The binder covers a surface of RNA 2',3'-cyclic phosphodiesterase from Bacillaceae where strands expose aromatic and aliphatic side chains, interspersed with lysines and arginines. The binder itself is a 65-residue miniprotein of four helices. Every structure and binding effect here is a computed estimate, not a measurement.

Target sequence: MSETPHYFIAIPLPEPMKKELHAIQDQLKNRFPYKLWTHQNDLHITMKFLGAVEQMTLDNLVKDLQELENISHFQVNIEELGIFGDPKQPRVLWTGVEKTTDLIRLYDQVERITVKNGFKPEKREYRPHITLAKKWNGKQLENNLLSMIPTKIPNAHRVLSVHEVVVFQIFPKNNPKYKIMEEFSLLGGQ

Starting binder: MLNFETYLEYFKVFFPDPTKEEVELFRRLVEALNRRGAPELFNEFLRDLQEPSPKEAVREILAQQ

At the start, the binder's first helix lies against the target's Phe49, Ile170 and Pro172. The following loop meets the target's Lys35, Leu36, Lys134 and Lys135, while the third helix runs past its Ala52, Lys120, Glu122 and Arg124. Each round makes one or more replacements in the reference, the best design so far.

## Round 1: Pro16Tyr

Swapped into the reference, Pro16Tyr is predicted to impair binding severely. The binder's loop proline rests against the target's Lys35, Leu36, Lys134 and Lys135, with a backbone hydrogen bond to Lys135. With tyrosine, no reliable placement of the binder emerges. Proline's ring restricts the backbone, so it may be holding this loop in shape.

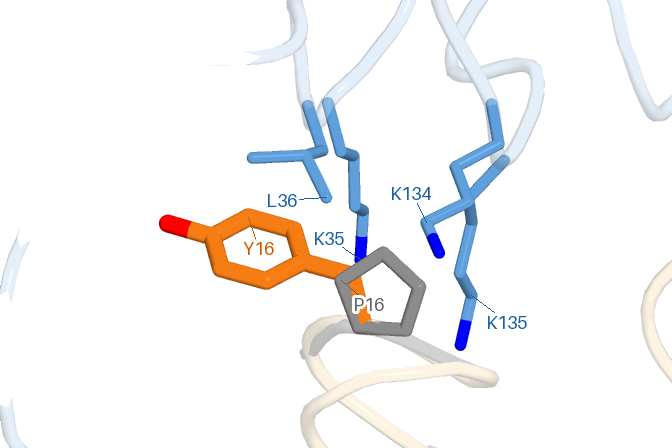
Pro16Tyr beside Lys35, Leu36, Lys134 and Lys135, with the old side chain gray, the new one orange and target residues blue. Only one of the repeated predictions is pictured each time, with dashes for its possible hydrogen bonds; the description keeps to bonds found in a majority of the models.

## Round 2: Tyr10Val + Pro18Glu + Glu44Asp + Pro54Asp

These replacements leave the binder's predicted hold far looser, and its position uncertain. In the reference, Tyr10 covers the target's His6, Ile170 and Pro172, Glu44 pairs with its Lys120, Pro54 touches its Arg91, and Pro18 only grazes its Lys135. Valine would cover less than tyrosine, but the blame cannot be divided.

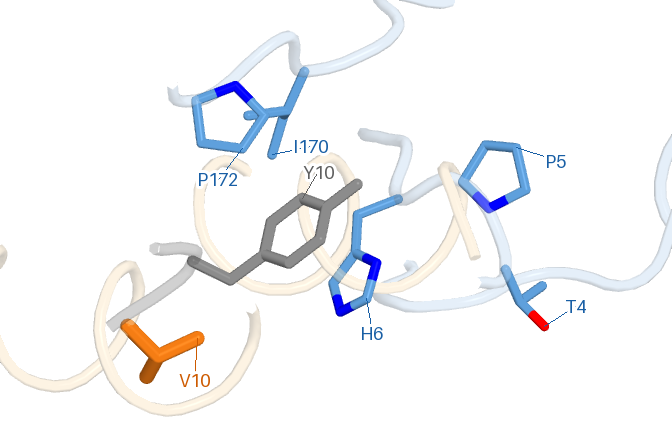
Tyr10Val, overlaid on the reference pose, near the target's His6, Ile170 and Pro172.

## Round 3: Tyr10Arg + Arg47Asn + Glu51Lys + Lys55Glu

The predicted consequence is greatly weakened binding, with no dependable pose. Arginine puts a charge where Tyr10 meets a largely nonpolar patch. The binder also gives up the charges that pair Arg47 with the target's Glu122 and Glu51 with its Arg124. Any of these could matter, as could the change at Lys55, which has no steady contact.

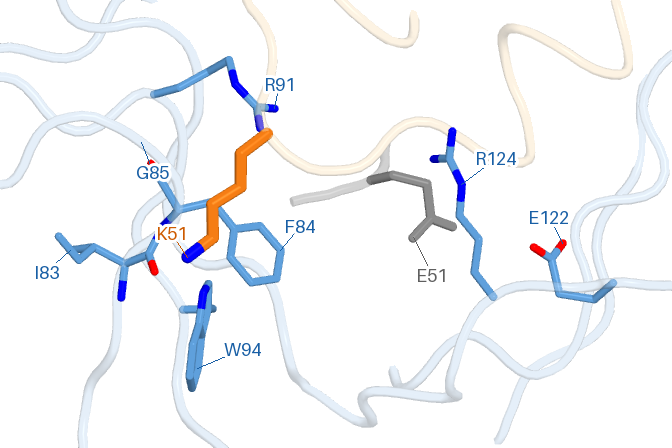
Glu51Lys, overlaid on the reference pose, near the target's Arg91, Glu122 and Arg124.

## Round 4: Glu9Asp + Pro18Leu

This pair is a large predicted setback. Asp9 still touches the target's Pro172 and forms a salt bridge with its Lys173, while Leu18, like the proline, only brushes its Lys135. Nearby, the binder's Pro16 loses contact with the target's Lys134. These modest shifts do not readily explain so large a drop.

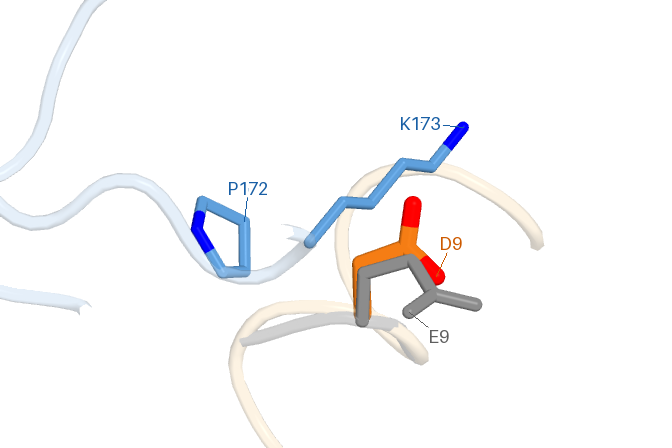
Glu9Asp beside the target's Pro172 and Lys173.

## Round 5: Glu9Ser + Pro18Leu + Asn43His + Glu44Gln

Together these are expected to impair binding sharply, and the binder finds no convincing position. Serine shortens the side chain lying on the target's Pro172 and Lys173, glutamine removes the charge facing its Lys120, and histidine displaces an asparagine that hydrogen-bonds to its Ala52 backbone. Pro18Leu recurs from round 4, making it a suspect, though never an isolated one.

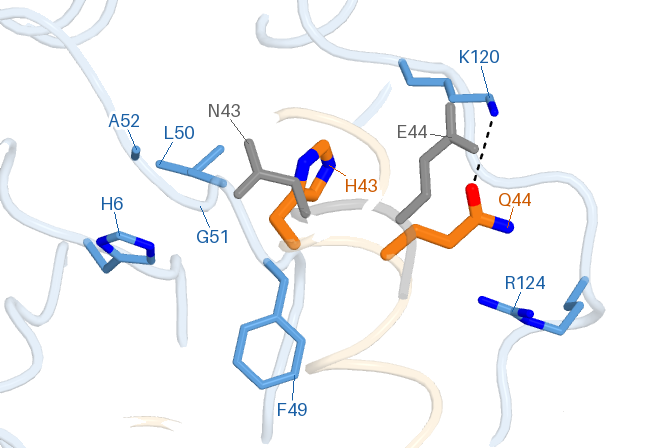
Asn43His + Glu44Gln near the target's Gly51, Ala52 and Lys120.

## Round 6: Pro16Val

Pro16Val makes the modelled grip much looser. Valine still touches the target's Leu36, Lys134 and Lys135, but loses Lys35 and the backbone hydrogen bond to Lys135. The binder's Val13 and Asp17 also lose backbone bonds, to the target's Lys134 and Lys135 respectively, and Phe15 leaves Lys135. Even a side chain of similar size unsettles the loop, suggesting that proline's geometry is what counts.

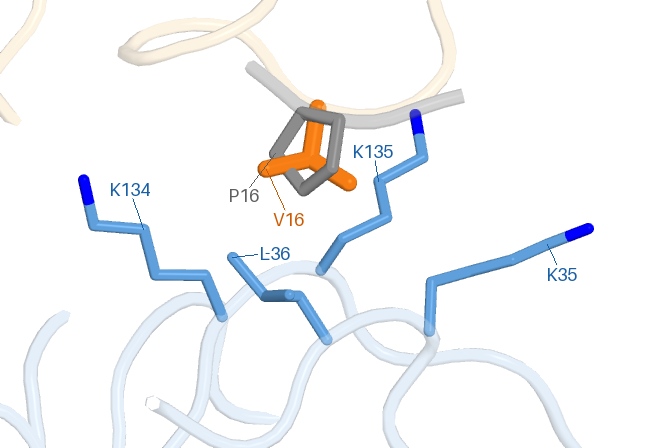
Pro16Val among the target's Lys35, Leu36, Lys134 and Lys135.

## Round 7: Lys55Glu

The computed result of Lys55Glu is much weaker binding. Neither residue makes steady target contact from the fourth helix. Elsewhere, the binder's Pro16 loses the target's Lys134, and Glu51 moves away from the like-charged target Glu122. The contacts offer no clear explanation, but this replacement could have contributed in round 3.

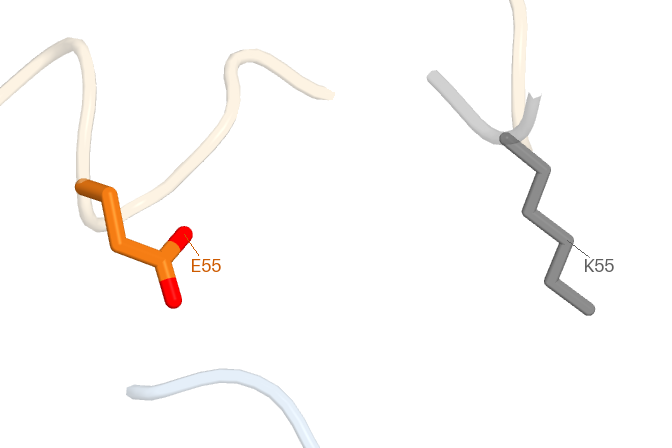
Lys55Glu, with the old binder overlaid on the new pose and no target residue close enough to draw.

## Round 8: Phe42Trp

Phe42Trp is a predicted improvement. From the third helix, phenylalanine hardly reaches the target's His6, whereas tryptophan hydrogen-bonds to it, and the binder's Asn43 gains contact with the target's Ala52. The indole's extra reach and its NH donor plausibly account for the gain. This design becomes the reference.

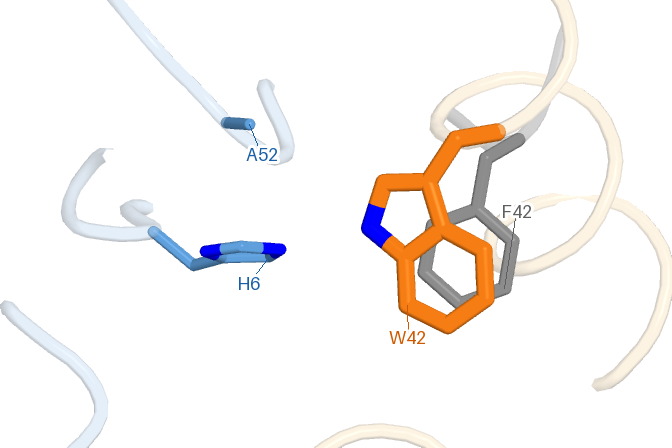
Phe42Trp with the target's His6 and Ala52.

## Round 9: Tyr7Phe + Phe14Leu + Asn43Val + Lys55Leu

In the new reference, this set is predicted to damage binding badly, leaving no trustworthy pose. Leu14 removes the ring resting on the target's Phe49 and Ile170, and valine's side chain cannot reproduce Asn43's hydrogen bonds to the backbone of the target's Leu50 and Ala52. Both are plausible causes, though Tyr7, against the target's His6, and the peripheral Lys55 change too.

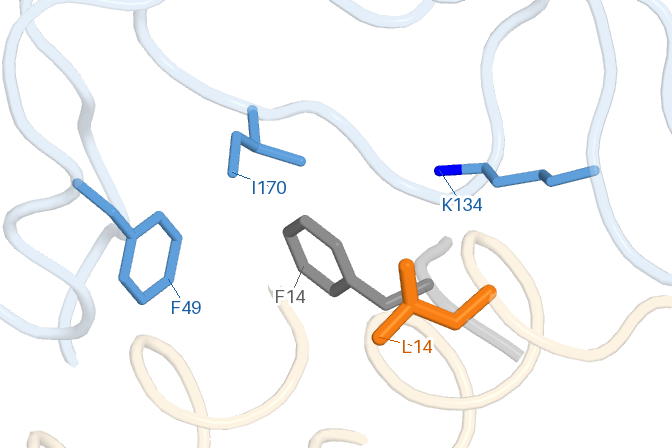
Phe14Leu, overlaid on the reference pose, near the target's Phe49, Lys134 and Ile170.

## Round 10: Glu44Trp + Gln50Trp

The two tryptophans loosen the predicted hold considerably. Where Gln50 only skims the target's Phe49, Trp50 reaches its Phe8, His44, Thr46, Phe49 and Tyr178, hydrogen-bonding to Thr46. However, Trp44 forfeits the salt bridge to the target's Lys120, the binder's Val13 and Pro16 lose the target's Lys134, and Glu51 loses its backbone bond to target Arg91. The added bulk may pry established contacts apart.

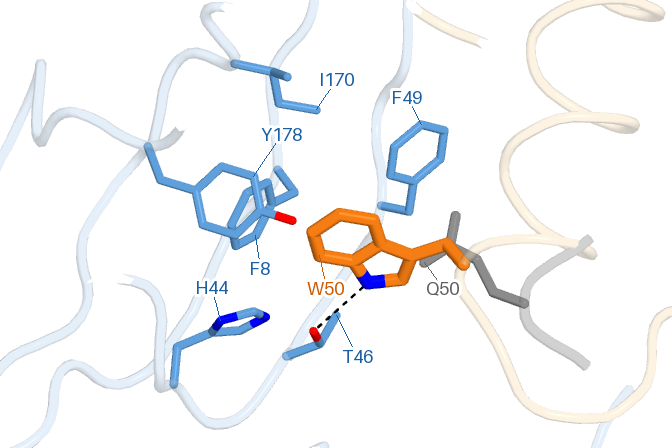
Gln50Trp among the target's Phe8, His44, Thr46, Phe49 and Tyr178.

## Round 11: Glu9Met + Pro16Ile

The expected consequence is weakened binding. Met9 and Ile16 keep their predecessors' contacts, including the backbone bond from position 16 to the target's Lys135. Yet the binder's Phe15, Asp17 and Glu22 all lose their interactions with that lysine. This echoes round 6, although methionine's share is unknown.

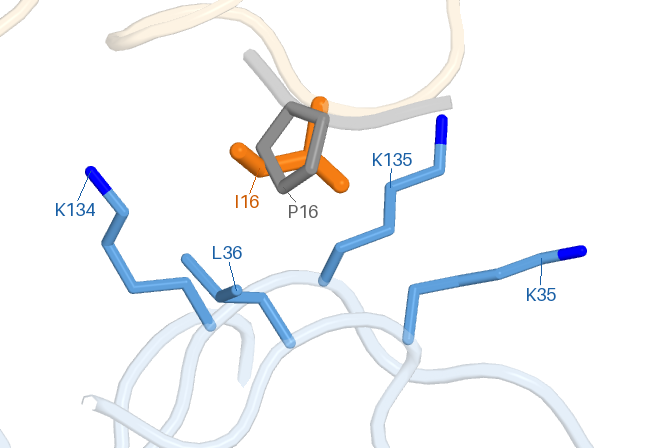
Pro16Ile beside the target's Lys35, Leu36, Lys134 and Lys135.

## Round 12: Glu22His

Glu22His comes out as a roughly neutral change in the prediction. The second-helix glutamate forms a salt bridge with the target's Lys135, while histidine makes no lasting contact. That bridge appears dispensable, perhaps because the binder's loop already holds the lysine. The reference keeps Glu22.

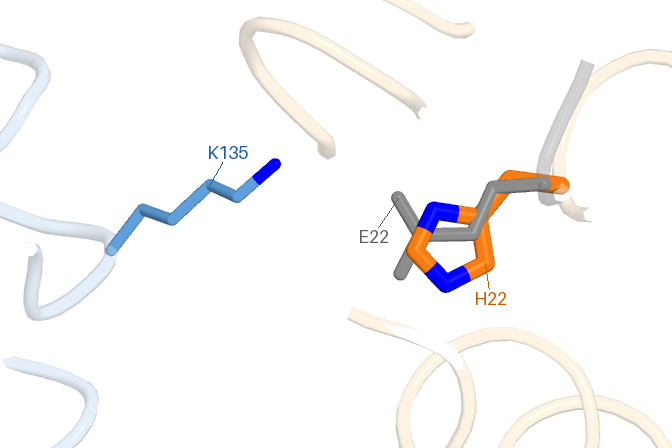
Glu22His near the target's Lys135.

## Round 13: Phe15His + Pro52Ile

Introduced together, these boost predicted binding. His15 keeps phenylalanine's contact with the target's Lys135 and adds a hydrogen bond to its Arg91, which the binder's Phe14 backbone now also engages. Ile52 retains a backbone bond to that arginine but gives up proline's contacts with the target's Phe84 and Arg127.

The binder's Arg47 settles against the target's Glu122, and Glu51 shifts onto target Phe84, releasing Arg91 and Arg124. Histidine can accept a hydrogen bond where phenylalanine cannot, which may help, but neither replacement is tested alone. Both are carried forward.

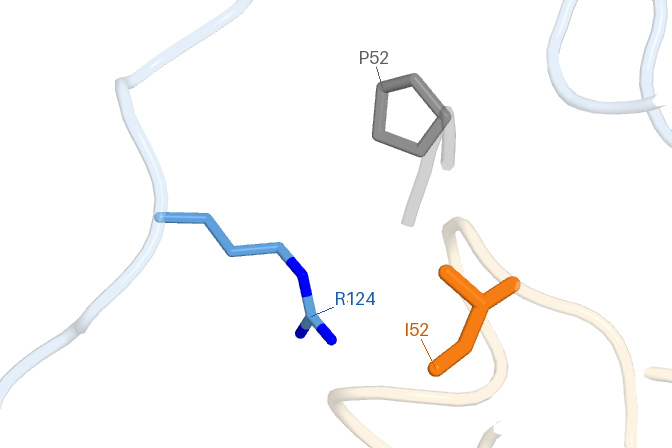
Pro52Ile near the target's Arg124, with the old binder overlaid on the new pose.

## Round 14: Thr6Val + Phe14Trp + Glu22Asp + Asn43Phe

This combination leaves the computed hold far looser. Val6 and Asp22 preserve their contacts with the target's Glu3 and Lys135. Trp14 reaches the target's Lys134 but loses its backbone bond to Arg91, while the binder's Val13 and Pro16 lose that lysine. Phe43 trades hydrogen bonds to the target's backbone for glancing contact. Crowding at either enlarged position is a reasonable guess.

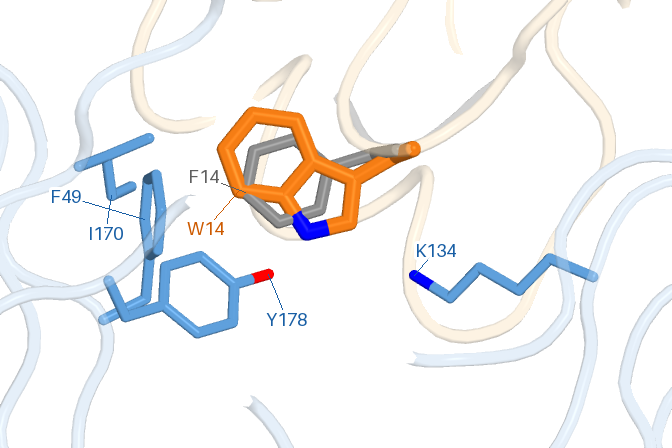
Phe14Trp beside the target's Phe49, Lys134, Ile170 and Tyr178.

## Round 15: His15Trp + Pro16Tyr + Trp42Leu + Asn43Ile

The modelled consequence is a steep loss of binding. Trp15 touches the target's Arg91 without hydrogen-bonding, Leu42 loses its His6, and Ile43 lies against its Phe49 and Gly51 with no bonds to the backbone. Tyr16 and the binder's Val13 both lose the target's Lys134. Pro16Tyr was damaging alone in round 1 and may be enough here.

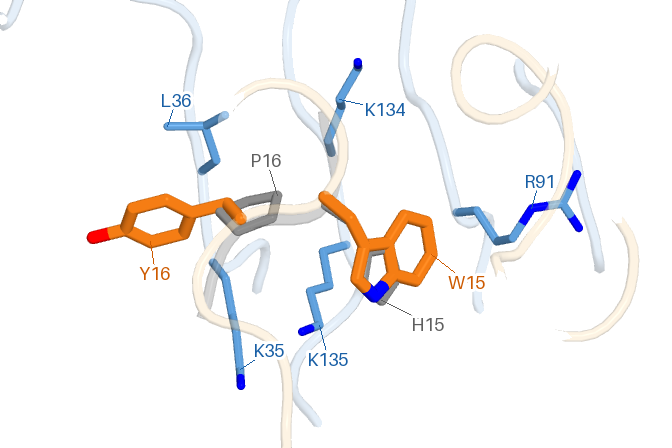
Pro16Tyr + His15Trp near the target's Lys35, Leu36, Arg91, Lys134 and Lys135.

## Round 16: Tyr7Ser + Trp42Phe + Asn43Ser + Asp48Asn

This set is an improvement in predicted binding. Ser43 keeps the hydrogen bond to the target's Ala52 backbone, though not the one to Leu50, and position 7 has no steady contact before or after. Phe42 gives up the bond to the target's His6, Asn48 drops the salt bridge to its Arg124, and the binder's Phe14 loses target Ile170.

Contacts do not explain the gain. All four replacements enter the reference, undoing round 8 and showing that Trp42 is dispensable in this combination.

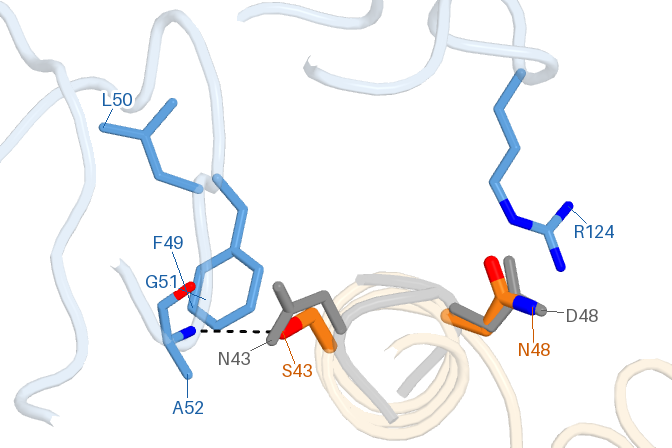
Asn43Ser + Asp48Asn near the target's Leu50, Gly51, Ala52 and Arg124.

## Round 17: Leu41Asp

Placed in the reference, Leu41Asp is predicted to impair binding. Leucine scarcely meets the target's Lys120, whereas aspartate forms a salt bridge with it, and the binder's Phe14 regains target Ile170. But Ser43 loses its bond to the target's Ala52. An exposed charge pair may be poor compensation for that bond, or for leucine's support of the helix.

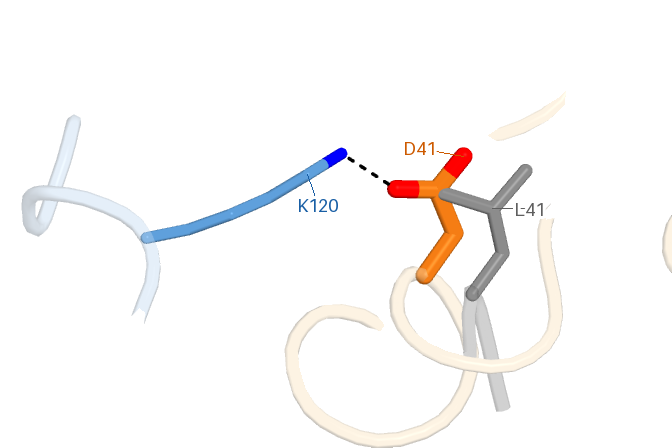
Leu41Asp beside the target's Lys120.

## Round 18: Leu49Ile

Leu49Ile leaves the predicted hold about as it was. Isoleucine keeps the backbone hydrogen bond to the target's Arg91 but no longer lies against it, while the binder's Phe14 recovers target Ile170. These small changes may offset each other, and Leu49 stays.

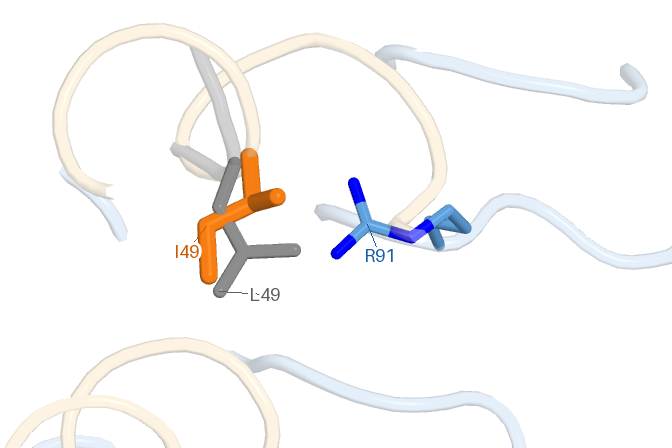
Leu49Ile next to the target's Arg91.

## What the target wants

The best design is the one from round 16, carrying Tyr7Ser + Phe15His + Asn43Ser + Asp48Asn + Pro52Ile. It is predicted to bind far better than the start, with a confidently modelled interface.

Final binder: MLNFETSLEYFKVFHPDPTKEEVELFRRLVEALNRRGAPELFSEFLRNLQEISPKEAVREILAQQ

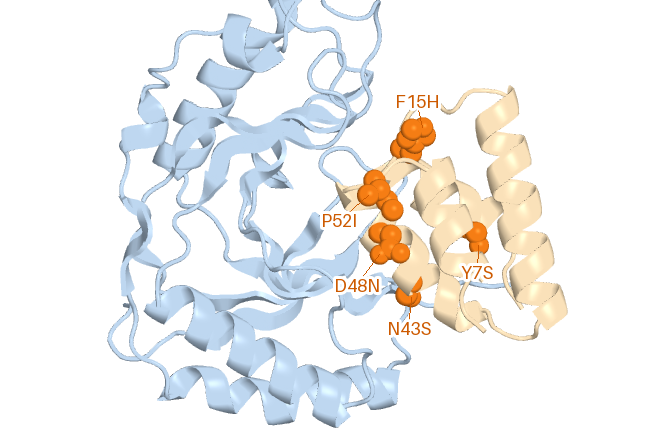
The final complex, with the target pale blue, the binder pale orange and side chains that differ from the start as orange spheres.

The predictions most clearly favor proline at binder position 16, in a loop whose backbone bonds to the target's Lys135. Beside it, the binder's Tyr10, Val13 and Phe14 cover the target's nonpolar Phe49, Ile170 and Pro172, with Val13 also bonding to Lys134. The target's Arg91 is held by the binder's His15 and the backbone of positions 14, 49 and 52. Position 43 seems to suit a small polar side chain that bonds to the target's Ala52, while the binder's Glu44 and Arg47 complement the target's Lys120 and Glu122. Apart from Pro16, these preferences rest on contacts and combined replacements, so they are less certain.

The predictions argue against replacing Pro16, putting glutamate at 55 or aspartate at 41, and, more tentatively, changing Pro18 or adding bulk at 14, 43, 44 or 50. They tolerate histidine at 22 and isoleucine at 49. Above all, they give little reward for a new salt bridge or a larger contact patch when it costs existing backbone hydrogen bonds.